Side-chain preferences of a nanobody modelled against head decoration protein

The starting design is a 117-residue nanobody that sits across strands, loops and short helical stretches of its target, head decoration protein, using all three complementarity-determining regions (CDRs) and part of its framework. Every structure and binding outcome described here comes from computation, not experiment.

Target sequence: MTVLTMSPTRGDLLKYELNASYCREAVTLKAGTNYALGSVLGRITASGKYRLSPDAEVVGDEGAEVATAVLIEAVDATAGDRTGLVVARGPAIVSKAALVFDASVDDAAKTAVKHAELSSAGIVPRDTA

Starting nanobody sequence: QVQLAESGGGLVQPGGSLRLSCSASGGILSIFAMGWYRQAPGKQRELVASIQLEPLEITNYADSVKGRFTISRDNVEKRVYLEMNNLKPEDTAVYYCNAYIDDEEYWGQGTQVTVSS

The two are predicted to dock like this:
């Protein structure tokens, strides 16, 4: 039995937010990645740009290893920096199933760390229908 | 069925104080967040203050009320308060309790606050 992978919508990802004007932010996404909706992002301290939050510190991208935002639209930044709309603060609830992680976040323990980091920002991942 | 009840509104002179209360009742398992919005005649509803309860308490305030208003909760009774100090005529509005409880959003019916001489 194959379950088709359906592209998640914003409604599949973002289950609750207090106020769109308060919780959402336009940010710069670092070039080199085709970011899916639901991408778990961290902020690079030196540039203020966001990238997929890696499991551990990456030289040159320090700071991004702490997950702080979730992308709520797909953005193809492969060829250059692009603006993306994120949930950057809570109160907000996102679906765990809709989250997309950097390749370095490749097991349950690493995923749990990202969930805890998002929760500390007020963006609470949940198992929601 | 979950219900929200606001109380504490009224008429007050400029510089005065009021305390709004919002109580959540019904078969409630968990409360994620509660807060207050207000709507003055002819204006859009705006966030006043919120308190997120999970995973830990985080409070937020509109810039227009910072330093004058304080949101807090009663840990025992599933209730939040909005302490409103140094009230100004521009704070006149219907104040609505909002809550996200058991994965659903609820609104109260509103309580009038009028700041006038």
């Amino acid at each position: 039995m194959t379950v088709l992978t359906m592209s998640p919508t914003r409604g599949d990802l973002l289950k609750y937010e207090l106020n769109a004007s308060y919780c959402r932010e336009a940010v710069t996404l670092k070039a080199g990645t085709n970011y899916a909706l639901g991408s778990v992002l961290g902020r690079i301290t030196a540039s203020g740009k966001y990238r997929l939050s890696p499991d551990a510190e990456v030289v040159g991208d320090e700071g991004a290893e702490v997950a702080t935002a979730v992308l709520i639209e797909a953005v193809d930044a492969t060829a250059g920096d692009r603006t993306g709309l994120v949930v950057a603060r809570g109160p907000a609830i996102v679906s765990k199933a809709a989250l997309v992680f950097d390749a370095s976040v490749d097991d349950a323990a690493k995923t749990a760390v990202k969930h805890a980091e998002l929760s500390s920002a007020g963006i609470v991942p949940r198992d929601t229908a | 069925q979950v219900q929200l009840a606001e109380s504490g509104g009224g008429l007050v002179q400029p510089g005065g104080s009021l305390r709004l209360s919002c109580s959540a009742s019904g078969g409630i398992l968990s409360i994620f967040a509660m807060g207050w919005y207000r709507q003055a005649p002819g204006k859009q509803r705006e966030l006043v203050a919120s308190i997120q309860l999970e995973p830990l308490e985080i409070t937020n305030y509109a810039d227009s009320v910072k330093g004058r208003f304080t949101i807090s909760r009663d840990n025992v009774e599933k209730r939040v308060y909005l302490e409103m100090n140094n009230l100004k005529p521009e704070d006149t509005a219907v104040y609505y309790c909002n809550a996200y409880i058991d994965d659903e959003e609820y609104w109260g019916q509103g309580t009038q606050v009028t700041v006038s001489s």

Residues are numbered sequentially along each chain, without an antibody numbering scheme. In CDR1, F32 lies on a largely hydrophobic patch formed by target Y16, P91, A92, I93 and V124. Nanobody Y37, L47 and S50 gather around target L18, while framework N60 hydrogen-bonds to target Y22. E54 in CDR2 and D103 in CDR3 both form salt bridges with target R126.

The first design carries Y100F in CDR3, and predicted binding is unchanged. Either ring rests against target Y16 and I93, which suggests that the hydroxyl contributes little. The tyrosine is retained.

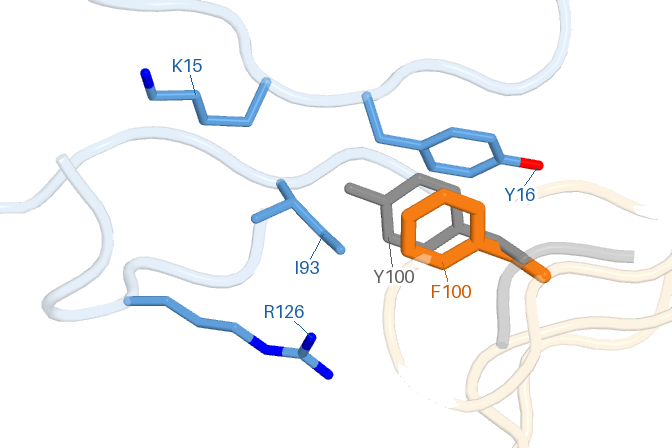
Y100F is shown with the old side chain in gray, the new one in orange, and target K15, Y16, I93 and R126 in blue. Dashes in these pictures mark polar contacts in a single prediction; some don't hold up in repeat predictions, and the text doesn't count them.

With Q52M in CDR2, predicted binding is improved. Glutamine touches target P91 and G122 and hydrogen-bonds to the G122 backbone. Methionine gives up that bond but keeps both contacts and reaches target V124, so a flexible nonpolar chain appears to suit this patch. Meanwhile, nanobody P55 shifts from target S119 to V124, and nanobody N60 gains a hydrogen bond to the backbone of target G90. Q52M is carried forward.

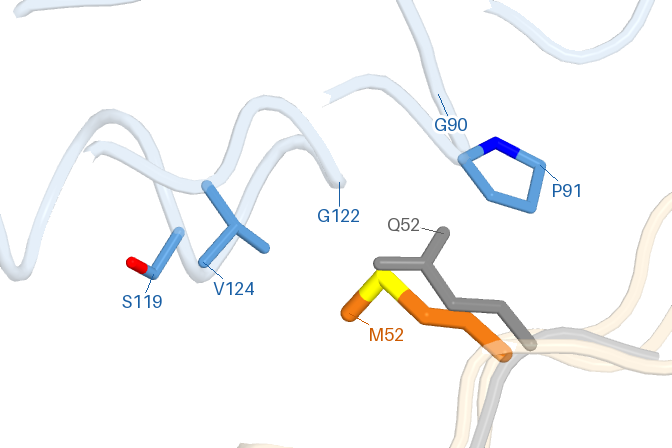
Q52M is shown among target G90, P91, S119, G122 and V124.

Y100W ranks lower than the best design so far. Although larger than tyrosine, tryptophan contacts only target Y16 and loses I93, perhaps because its fused rings cannot settle against both.

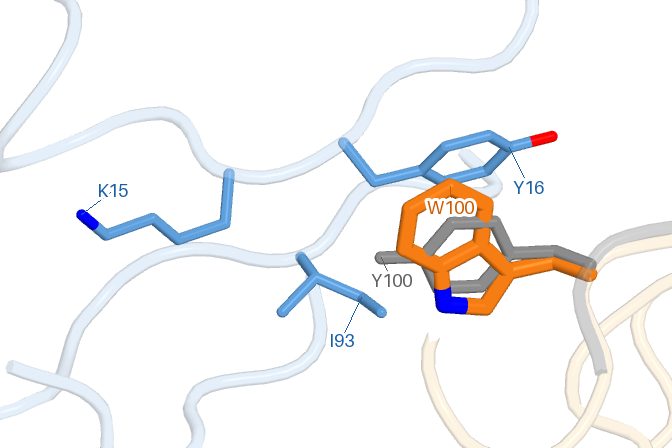
Y100W is shown beside target K15, Y16 and I93.

The predicted effect of S50W in CDR2 is positive. Serine meets only target L18, whereas tryptophan spreads over target L18, Y22, G90 and P91 and hydrogen-bonds to Y22. This broader coverage seems to outweigh the loss of nanobody Y37's packing against target L18 and of nanobody N60's bond to target G90. S50W joins Q52M in the best design so far.

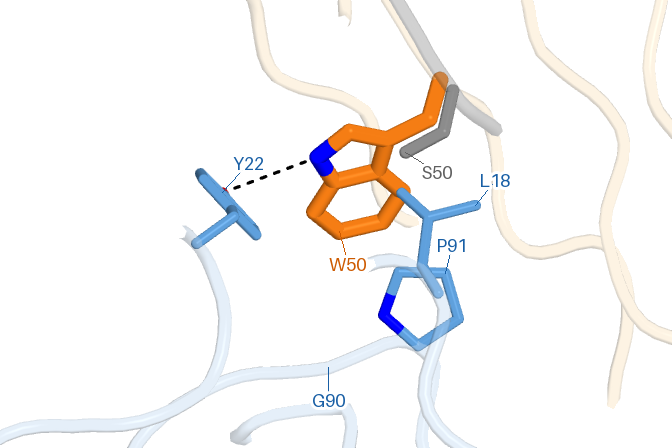
S50W is shown with target L18, Y22, G90 and P91.

N98G+Y100F, both in CDR3, ranks much lower. The faint contact of asparagine with target Y16 and L18 fades with glycine, while phenylalanine stays on target Y16 and I93. Nanobody W50 also loses its bond to target Y22, and nanobody L56 leaves target S119. Because Y100F alone is neutral in the starting design, suspicion falls on the glycine, which may loosen the base of CDR3.

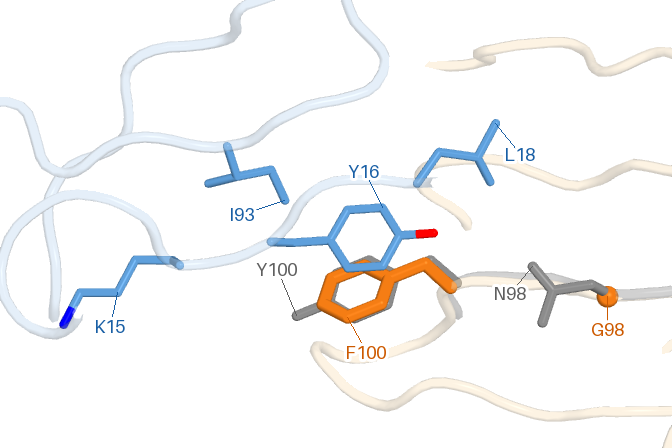
N98G+Y100F is shown near target K15, Y16, L18 and I93.

Predicted binding is greatly reduced by W50M+P55T in CDR2. Of tryptophan's partners, methionine retains only target L18, and threonine has no lasting contact where proline touched target V124. Nanobody M52 and L56 lose target V124 and S119 respectively, although nanobody N60 picks up target L18 and its bond to G90. Lost aromatic coverage and an altered loop shape are both plausible causes, and this design cannot separate them.

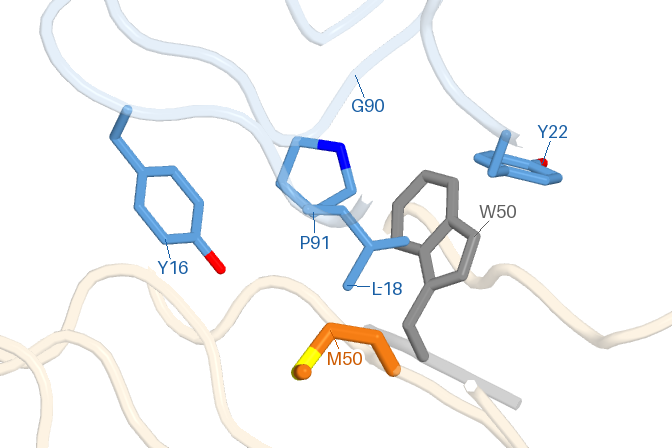
W50M is shown with target Y16, L18, Y22, G90 and P91.

Y100P underperforms severely in silico. The tyrosine had rested on target Y16 and I93, but the proline variant cannot be placed reliably on the target. Proline removes the aromatic ring and a backbone hydrogen-bond donor, so it may disturb both the contact and the shape of CDR3.

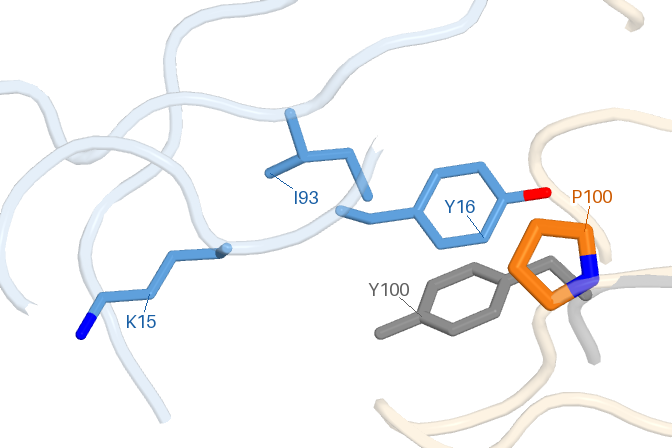
Y100P is shown near target K15, Y16 and I93.

For F32D+P55I, the predicted effect is strongly negative, and no dependable binding arrangement emerges. Aspartate puts a charge where phenylalanine covered the target's hydrophobic patch, while isoleucine replaces the proline on target V124. The charge is the more obvious chemical mismatch, but neither mutation is tested alone.

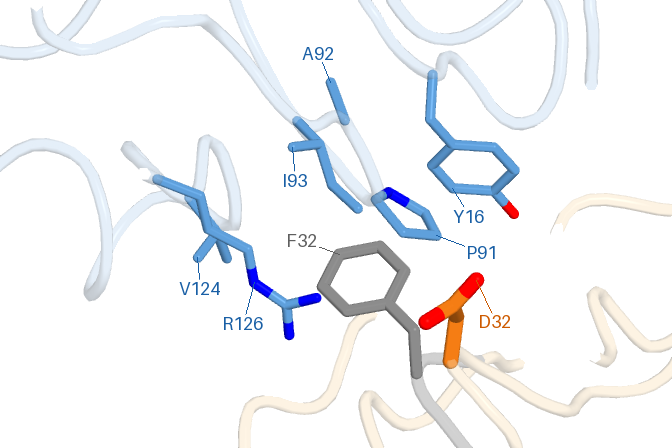
F32D is shown with target Y16, P91, A92, I93, V124 and R126.

L56M in CDR2 leaves predicted binding essentially unchanged. Methionine keeps leucine's contact with target S119 and adds S120, but a further touch on a small polar residue apparently offers little. Leucine stays.

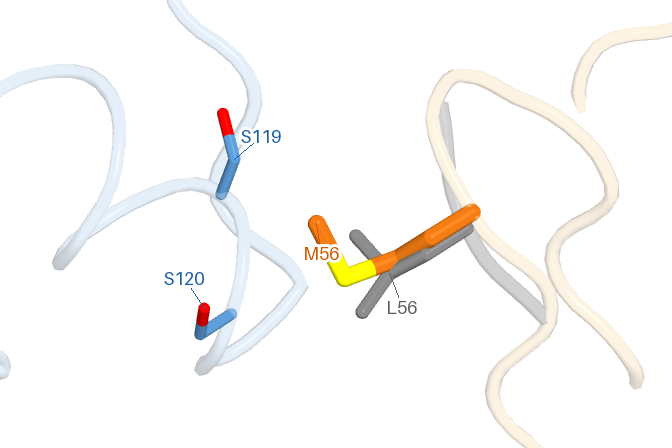
L56M is shown beside target S119 and S120.

F32W ranks far lower than the best design so far. Phenylalanine fits among target Y16, P91, A92, I93 and V124, whereas with tryptophan the nanobody's placement becomes uncertain. Aromatic character is evidently not enough, and the larger ring system may crowd the site.

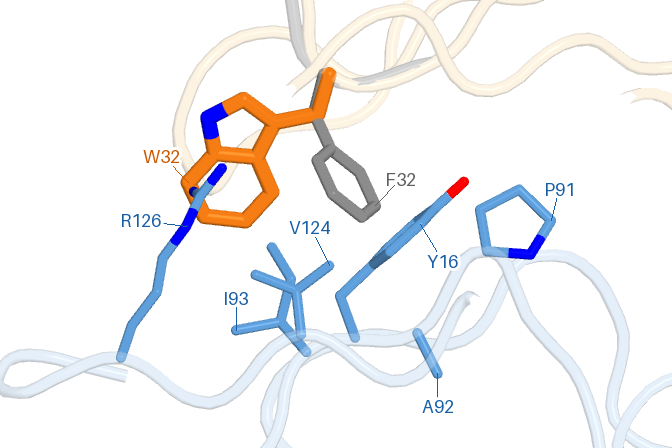
F32W is laid onto the earlier design's pose, with target Y16, P91, A92, I93, V124 and R126.

A33H in CDR1 outperforms the best design so far in silico. Alanine touches only target P91, while histidine also reaches target Y16 and L18 and hydrogen-bonds to Y16. A compact polar ring seems to fill spare room while pairing with the tyrosine. The gain comes despite the loss of nanobody Y37's bond to the target L18 backbone and nanobody E54's salt bridge with target R126. A33H is kept.

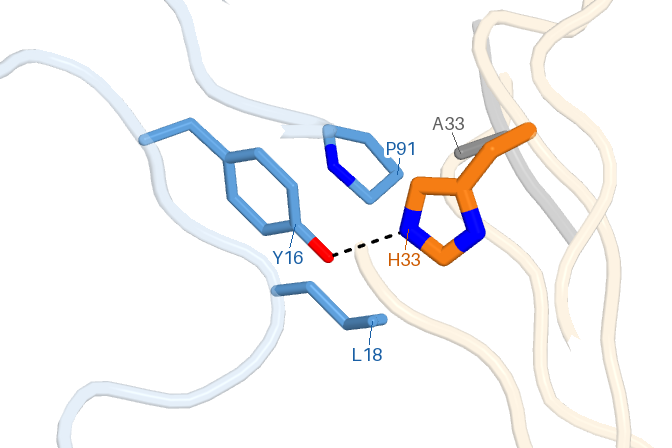
A33H is shown among target Y16, L18 and P91.

With L56P, predicted binding is reduced. Leucine lies against target S119, but proline only grazes S119 and S120, and nanobody M52 loses target V124. The constrained proline backbone may shift neighbouring parts of CDR2.

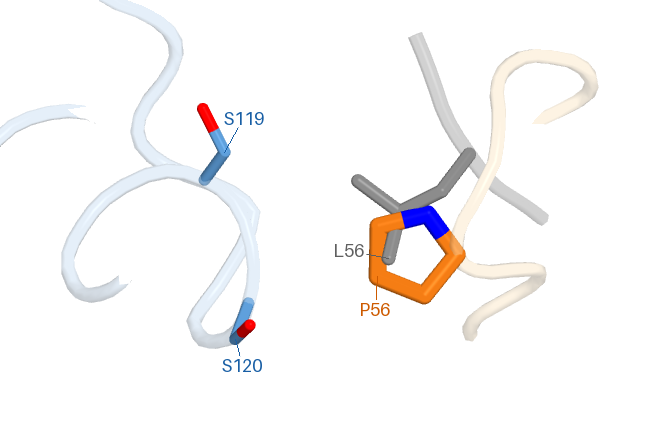
L56P is shown beside target S119 and S120.

L56I+E105R ranks higher. In CDR3, glutamate had only brushed target Y16, whereas arginine lies against it, hydrogen-bonds to it, and bonds to the backbone of target E17 and L18. Isoleucine moves the CDR2 contact from target S119 to S120, and nanobody H33 loses target L18. Arginine's reach and hydrogen-bond donors offer a plausible explanation, although the credit cannot be divided between the mutations. Both are carried forward.

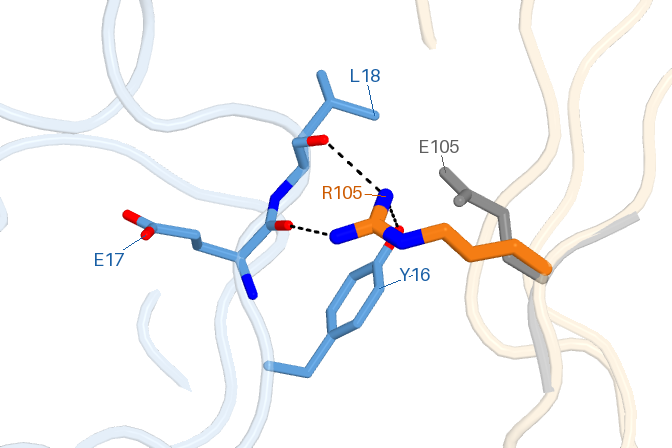
E105R is shown with target Y16, E17 and L18.

The predicted effect of P55L is negative. Leucine fails to hold proline's contact with target V124, and nanobody M52 comes away from target G122 and V124. The salt bridge from nanobody E54 to target R126 returns without making up the difference. Proline probably helps hold CDR2 in a shape that presents the methionine.

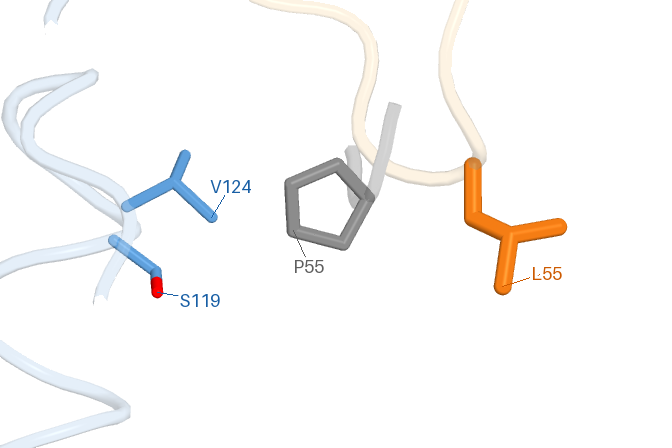
P55L is shown near target S119 and V124.

H33K sharply reduces predicted binding. Histidine had bonded to target Y16 and nestled against Y16 and P91, but the lysine variant yields no trustworthy placement. A long, charged chain is presumably hard to accommodate in a site that accepts alanine or histidine.

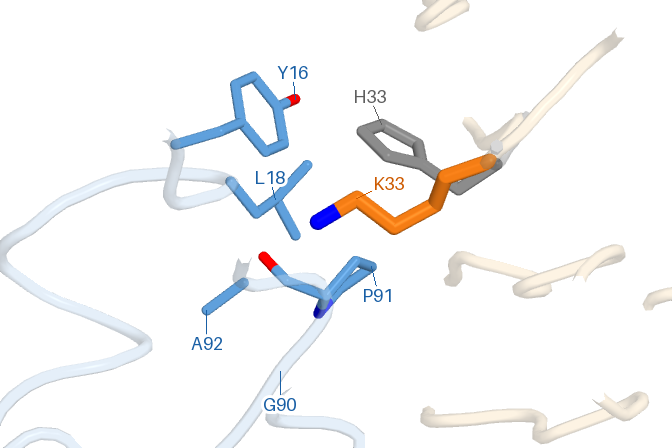
H33K is laid onto the earlier design's pose, with target Y16, L18, G90, P91 and A92.

Y100R underperforms by a wide margin in silico. The tyrosine at this stage rests on target Y16, and with arginine the complex is too uncertain for contacts to explain the result. Given that phenylalanine is tolerated while tryptophan and proline fare worse, the position seems to prefer a single aromatic ring.

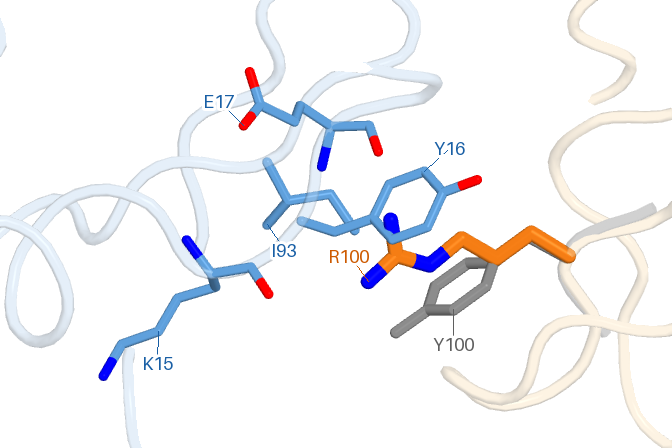
Y100R is laid onto the earlier design's pose, with target K15, Y16, E17 and I93.

The best design overall is A33H+S50W+Q52M+L56I+E105R. It ranks far higher than the starting nanobody, and its interface is predicted with confidence.

Final nanobody sequence: QVQLAESGGGLVQPGGSLRLSCSASGGILSIFHMGWYRQAPGKQRELVAWIMLEPIEITNYADSVKGRFTISRDNVEKRVYLEMNNLKPEDTAVYYCNAYIDDERYWGQGTQVTVSS

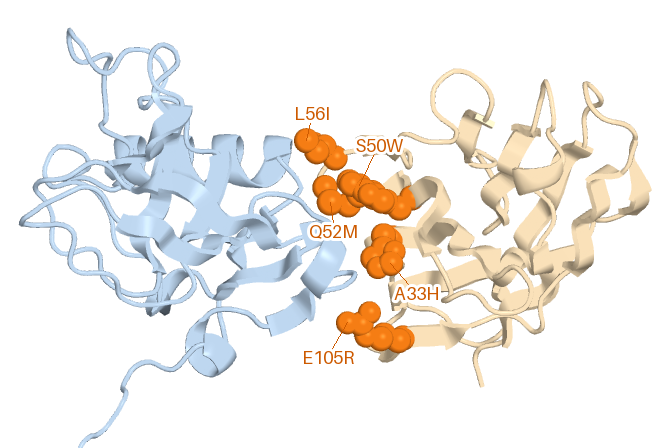
The whole final complex is shown with the target in pale blue, the nanobody in pale orange, and side chains that differ from the start as orange spheres.

Against this target, the predictions favor a core of aromatic side chains matched in size to their sites. On the nanobody, these are phenylalanine at 32 for the patch around target P91 and I93, tryptophan at 50 to span target L18, Y22, G90 and P91, and tyrosine or phenylalanine at 100 against target Y16. They also favor hydrogen-bonding partners for target Y16: histidine at 33 and, on the evidence of a paired mutation, arginine at 105, which reaches the adjoining target backbone too. In CDR2, methionine at 52 and proline at 55 cover target V124, while position 56 accepts leucine, methionine or isoleucine. Nanobody N60 and D103 retain their polar links to target Y22 and R126, though neither is varied.

The predictions disfavor tryptophan at nanobody positions 32 and 100, lysine at 33, arginine at 100, proline at 56 or 100, and replacement of the proline at 55. Aspartate at 32, methionine at 50 and glycine at 98 are also suspect, although each appears only alongside another mutation. Individual hydrogen bonds and salt bridges appear expendable when a side chain covers more of the target without crowding it.